Antibody variants against a YlxR domain-containing protein

The target was a YlxR domain-containing protein, whose residues carry no prefix here: MAQKRKIPQRKCIVTNEMRPKKELIRIVRTKEGDVFVDETGKKNGRGAYLSKDREVIDKAEKTGALNRQFNAEIEPAIYEELRQIADGTKHAK

The starting antibody Fv, numbered sequentially along its heavy (H:) and light (L:) chains, was: VH: QITLKESGPTLVKPTQTLTLTCTFSGFSLDTKGMFVSWIRQPPGKALEWLALIGQKDIKDNNPSLKSRLTVTKDTSKNQVVLTMTNMDPVDTATYYCARSDSHGTFDYWGQGTLVTVSS VL: DIQMTQSPSSLSTSVGDRVTITCRASQGIEKDVAWYQQKPGKAPKLLIYEASTLQSGVASRFSGSGSGTDFTFTISSLQPEDVATYFCQQSSLKPYTFGQGTKLEIK

All structures and effects on binding were computed predictions, not measurements.

The first trial made the substitution H:H103→P, and predicted binding was weaker than for the start, our initial template. This CDR-H3 histidine had lain against the target's T30, K31 and R46, hydrogen-bonding to the R29 backbone and, through its own backbone, to R46. The proline variant could not be placed reliably. Proline restricts the backbone and lacks an amide hydrogen, either of which may have disturbed the loop.

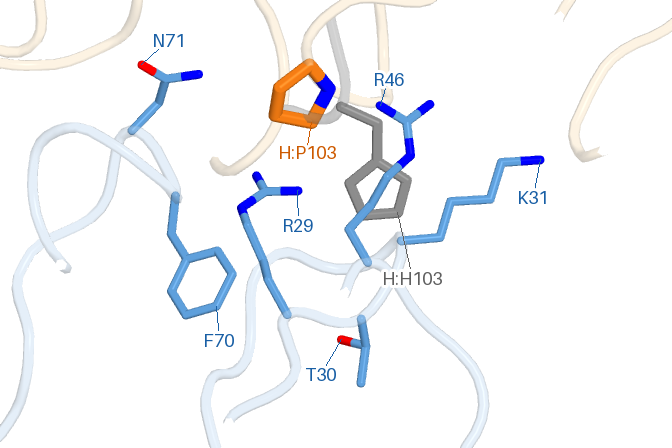
H:H103→P is shown with the old side chain in gray, the new one in orange, and target residues including R29, T30, K31 and R46 in blue. Dashes in these pictures mark polar contacts in a single prediction; some don't hold up in repeat predictions, and the text doesn't count them.

In trial 2, H:K32→G made the modelled interaction much weaker. The lysine, in CDR-H1, had rested on the target's G33 and formed a salt bridge with D34. Glycine offers neither reach nor charge and may also have loosened the loop, but without a dependable structure we could not separate these effects.

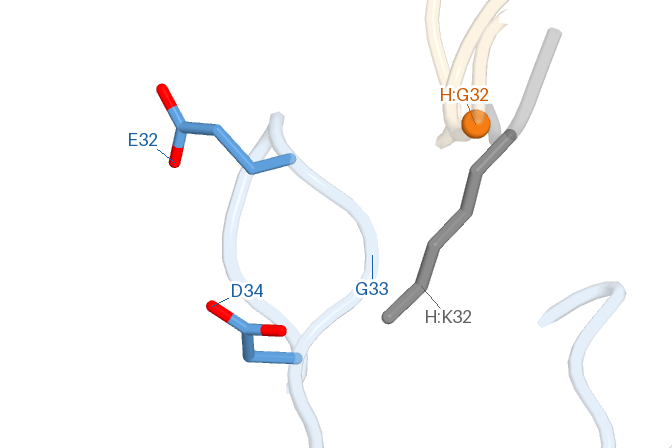
H:K32→G appears beside target residues E32, G33 and D34.

Trial 3 combined H:S102→V + L:D32→R, and the pair was predicted to diminish binding. The CDR-H3 serine had touched R29, while the CDR-L1 aspartate had made a salt bridge with R46. An arginine facing R46 could well have been repelled, although the new arrangement was uncertain and neither substitution was tested alone.

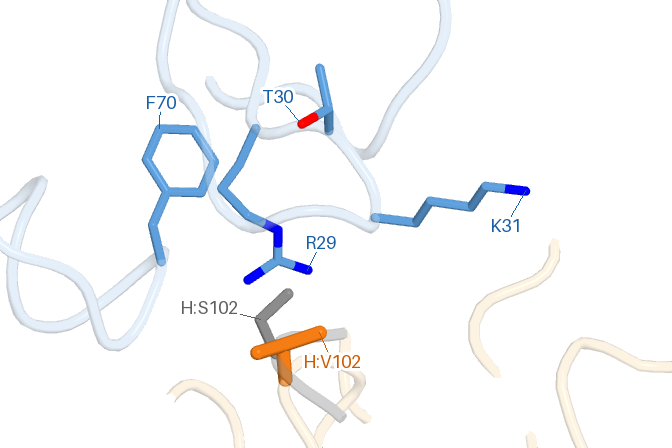
H:S102→V is drawn with target residues R29, T30, K31 and F70.

Trial 4 tried H:H103→G, which left predicted binding about the same. The histidine's side-chain contacts vanished, but glycine kept the backbone hydrogen bond to R46, and the H:S102 backbone gained one to N71. So the ring looked dispensable, suggesting that proline's trouble had lain in the backbone. As with every tie, the template stayed as it was.

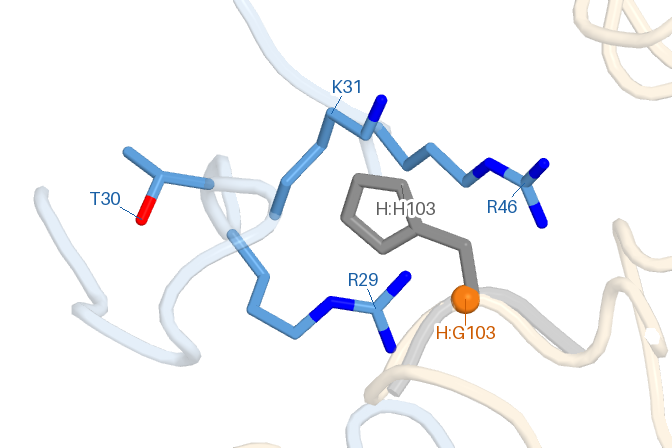
H:H103→G is seen among target residues R29, T30, K31 and R46.

With H:F35→P in trial 5, the modelled interface was about as good as before. The CDR-H1 phenylalanine had leaned on N71, which proline only grazed. Elsewhere, L:D32 and L:S91 lost contacts with R46, while H:K56 reached E73, H:H103 met G45, and H:S102 hydrogen-bonded to the T30 backbone. These gains may have offset the losses.

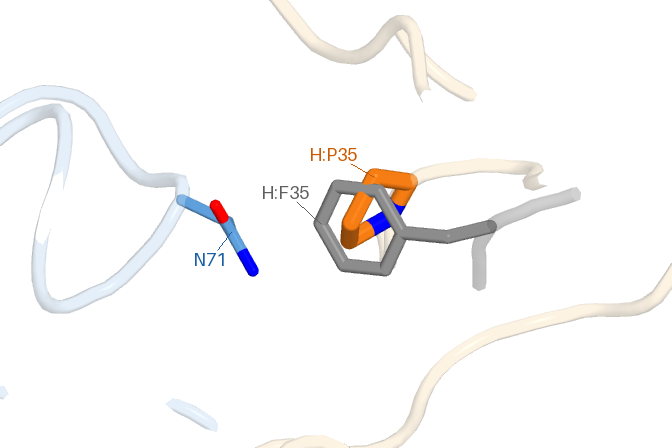
H:F35→P is shown next to the target's N71.

Trial 6, H:I58→N, made the antibody less likely to bind, by the model. In CDR-H2, the isoleucine had fitted against N71 and A72. Asparagine is similar in size but polar, so the loss of a nonpolar surface was a plausible cause, though the model settled on no clear complex.

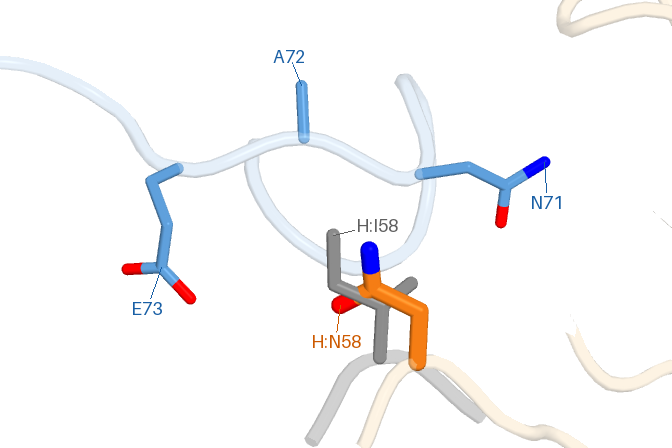
H:I58→N appears with target residues N71, A72 and E73.

Trial 7 introduced L:E50→G, and the modelled interaction hardly changed. This CDR-L2 glutamate had only brushed R46, and glycine made no lasting contact. Meanwhile H:D101 settled against K31, and H:H103 gained a hydrogen bond to R29. The glutamate apparently contributed little, despite the positive charge nearby.

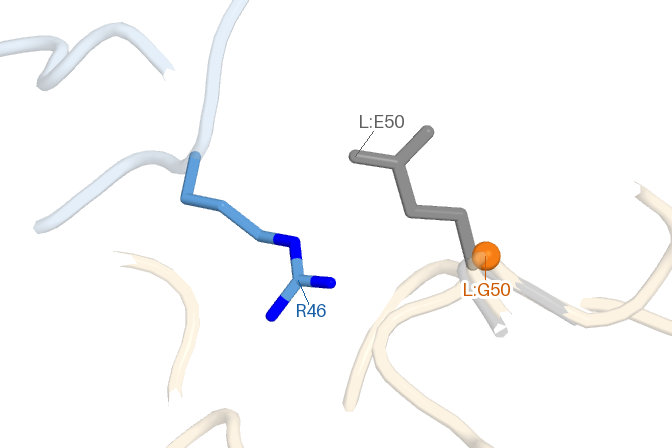
L:E50→G is pictured with the target's R46.

In trial 8, L:K94→S made predicted binding far weaker. From CDR-L3, the lysine had hydrogen-bonded to N71 and to the backbone of R68. The variant gave no trustworthy structure, but serine, though able to form hydrogen bonds, was probably too short to reach these partners.

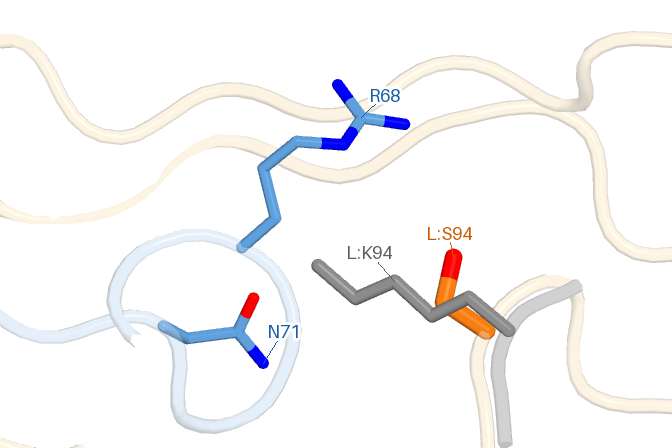
L:K94→S is overlaid on the template's pose, with target residues R68 and N71.

Trial 9 paired H:G33→L + L:D32→F, and the modelled interface improved. In CDR-H1, leucine reached the target's E32 and G33, where glycine had made no persistent contact. In CDR-L1, phenylalanine gave up the salt bridge to R46 but still lay against it, and aromatic rings often pair well with arginine. Added packing may have outweighed that loss, along with the loss of the H:K32 salt bridge to D34, the H:S102 packing against R29 and the L:E30 hydrogen bond to Y49. Neither substitution could be credited alone, and both entered the template.

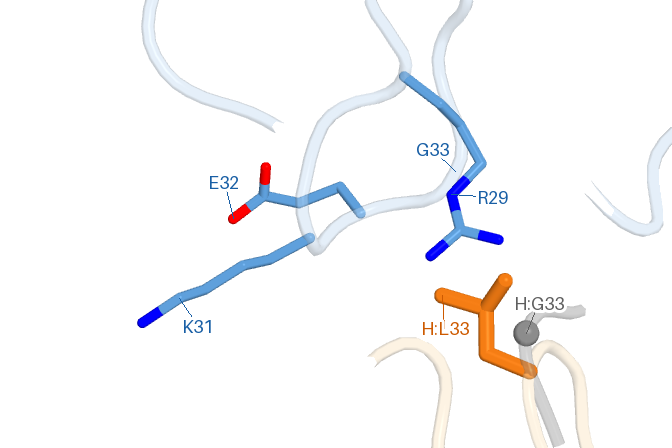
H:G33→L is shown with target residues R29, K31, E32 and G33.

Trial 10 made L:Y96→P, and the antibody was about as likely to bind, by the model. The CDR-L3 tyrosine had hydrogen-bonded to N71, whereas proline had no regular partner on the target. That bond therefore seemed expendable, perhaps because other residues also held N71.

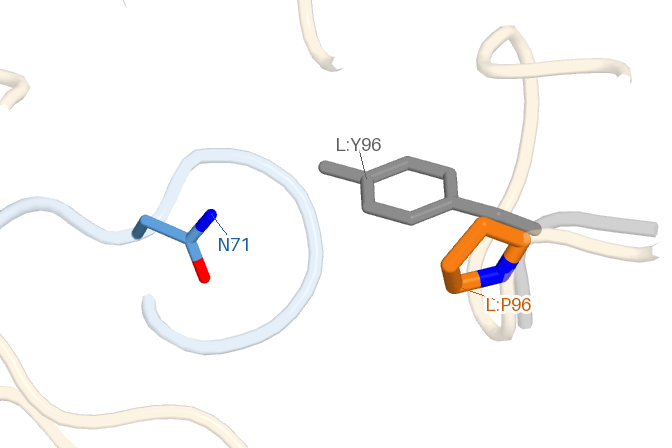
L:Y96→P is drawn beside the target's N71.

For H:S102→Y in trial 11, predicted binding held level. Tyrosine retained the serine's backbone hydrogen bond to R29, added one to R46, and spread across R29, T30, K31 and R46. The contacts did not explain why this broader footprint brought no benefit.

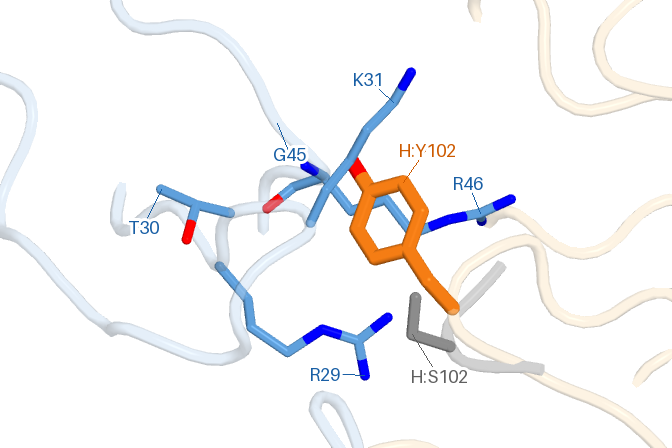
H:S102→Y appears among target residues R29, T30, K31 and R46.

In trial 12, L:S91→R caused the modelled interface to deteriorate sharply. This CDR-L3 serine had hydrogen-bonded to R46 through both its backbone and its side chain. No reliable arrangement emerged with arginine, which probably brought too much bulk, as well as a like charge, close to R46.

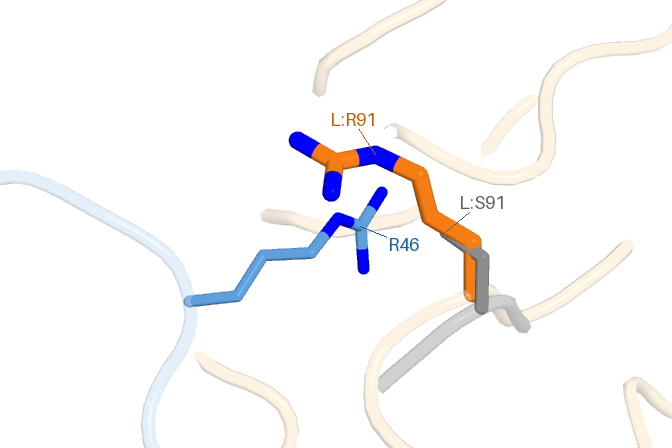
L:S91→R is superimposed on the template's pose beside the target's R46.

Trial 13 combined L:E50→L + L:S91→Y, and the antibody became far less likely to bind, by the model. In this template the glutamate had only skimmed K31, while the serine had held R46. The variant's placement was uncertain. Crowding at L:S91 would fit both this result and the arginine one, although a contribution from the leucine could not be excluded.

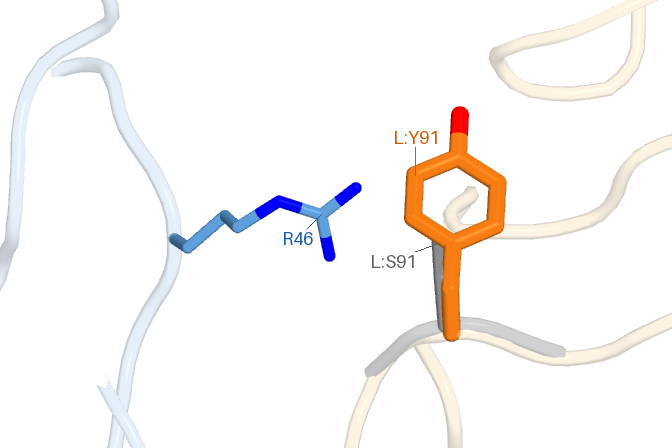
L:S91→Y is laid over the template's pose, with the target's R46.

Trial 14 tested L:S92→R, with essentially no change in the modelled interaction. Arginine preserved this CDR-L3 position's backbone hydrogen bond to Q69 and added a bond to the G47 backbone. H:K32 regained its salt bridge to D34 and H:L33 touched R29, but the L:S91 side chain lost its bond to R46. Arginine was thus tolerated here, unlike next door, in what looked like an even exchange.

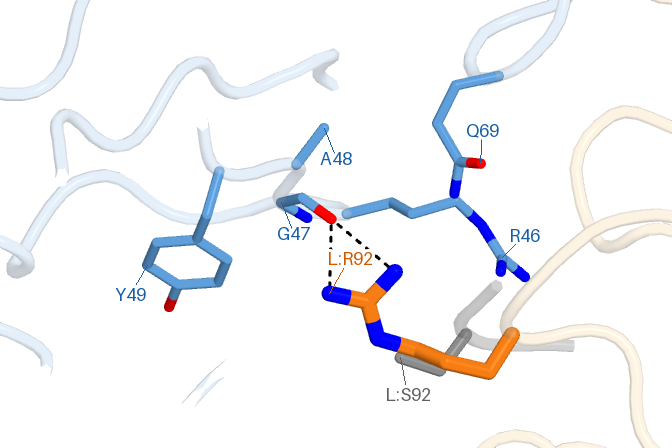
L:S92→R is seen with target residues R46, G47, Y49 and Q69.

Trial 15 repeated L:K94→S on the current template, and predicted binding was weaker. This time there was a structure to inspect: the lysine's hydrogen bonds to N71 and the R68 backbone were gone, and serine made only glancing contact with Q69. That supported the idea that this position needed reach.

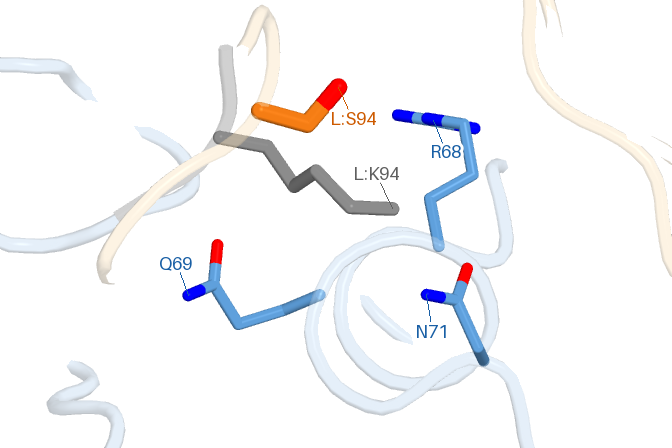
L:K94→S is shown near target residues R68, Q69 and N71.

In trial 16, L:Q27→I was predicted to boost binding. In the template, this CDR-L1 glutamine had made only slight contact with K11 and M18. Isoleucine nestled against M18, and its hydrocarbon side chain was presumably a better match for the nonpolar methionine. The substitution joined the template.

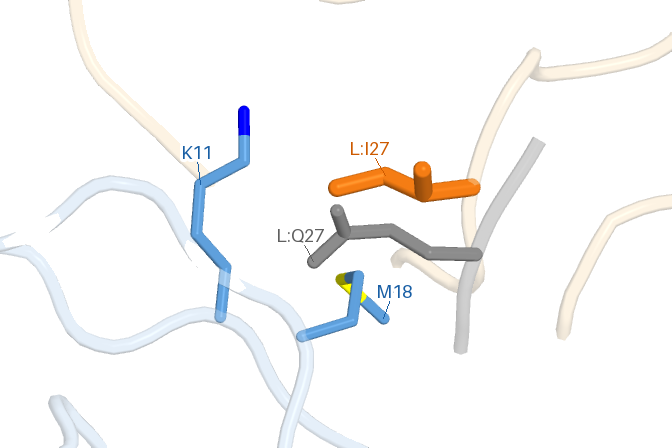
L:Q27→I appears alongside target residues K11 and M18.

With H:I58→F in trial 17, the modelled interaction got much weaker. Phenylalanine kept the isoleucine's contact with N71 and also reached N67, but H:L52 came away from N71, and L:K94 lost its backbone hydrogen bond to Q69. The larger ring may have displaced its neighbours. Taken with the asparagine result, this suggested that shape mattered here as well as nonpolar character.

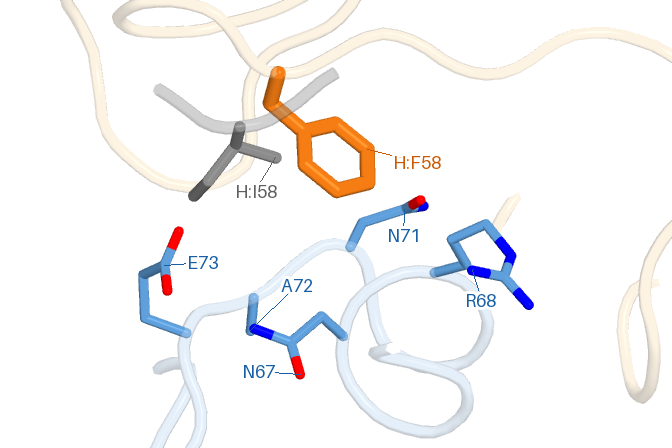
H:I58→F is drawn with target residues N67, R68, N71 and A72.

Trial 18 made H:G104→D, and predicted binding was stronger. The CDR-H3 glycine had had no consistent contact with the target. Aspartate formed salt bridges with R29 and R46 and also rested against R46, so the gain most likely came from placing a negative charge within reach of both arginines. This substitution was kept.

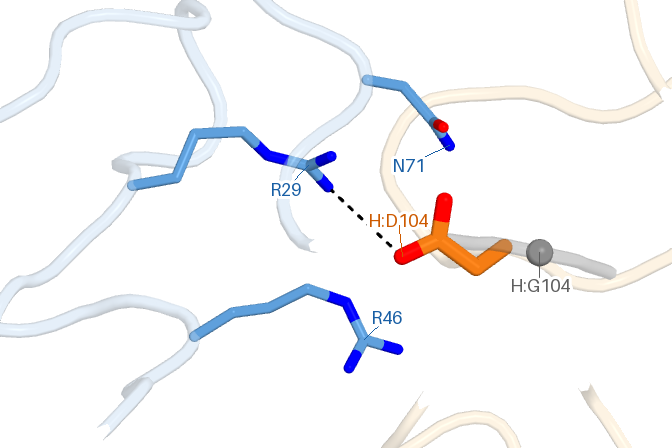
H:G104→D is pictured with target residues R29, R46 and N71.

The best design overall therefore carried H:G33→L + H:G104→D + L:Q27→I + L:D32→F. Its predicted binding was far stronger than the start's, and its interface was modelled with confidence.

Its sequence was: VH: QITLKESGPTLVKPTQTLTLTCTFSGFSLDTKLMFVSWIRQPPGKALEWLALIGQKDIKDNNPSLKSRLTVTKDTSKNQVVLTMTNMDPVDTATYYCARSDSHDTFDYWGQGTLVTVSS VL: DIQMTQSPSSLSTSVGDRVTITCRASIGIEKFVAWYQQKPGKAPKLLIYEASTLQSGVASRFSGSGSGTDFTFTISSLQPEDVATYFCQQSSLKPYTFGQGTKLEIK

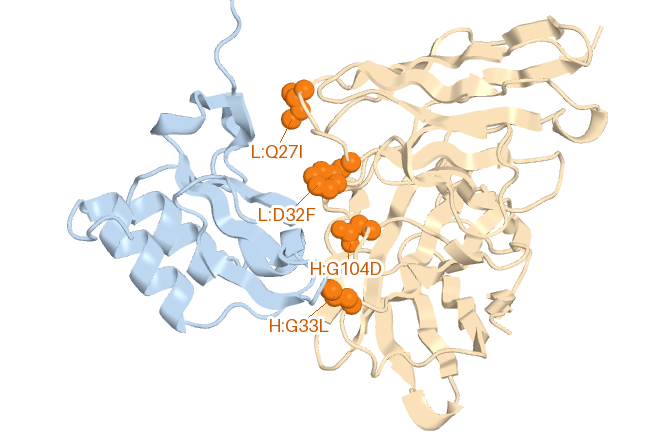
The whole final complex is shown with the target in pale blue, the binder in pale orange, and the side chains that differ from the start as orange spheres.

So what did this target want from a binder? Around R29 and R46, the predictions favored an acidic side chain at H:D104, a small one at L:S91, and a CDR-H3 backbone able to hydrogen-bond to those arginines. They also favored aromatic L:F32 against R46 together with nonpolar H:L33 against the target's R29 and G33, though these were only tested as a pair. Beside that leucine, they preferred the long, positive H:K32 facing D34.

Around R68 to A72, the predictions favored the long hydrogen-bond donor L:K94 and the branched, moderately sized hydrophobe H:I58. At M18, they preferred nonpolar L:I27 to glutamine. By contrast, the rings of H:F35, H:H103 and L:Y96 could each be replaced at little predicted cost, even though they touched the target.

The changes to avoid, by the model, were proline at H:H103, shortening H:K32 or L:K94, a polar or bulky aromatic replacement for H:I58, large side chains at L:S91, and probably positive charge directly facing R46. Extra contacts alone were no guarantee. The predictions favored those that suited the local charge and shape and left the hold on R46 and N71 in place.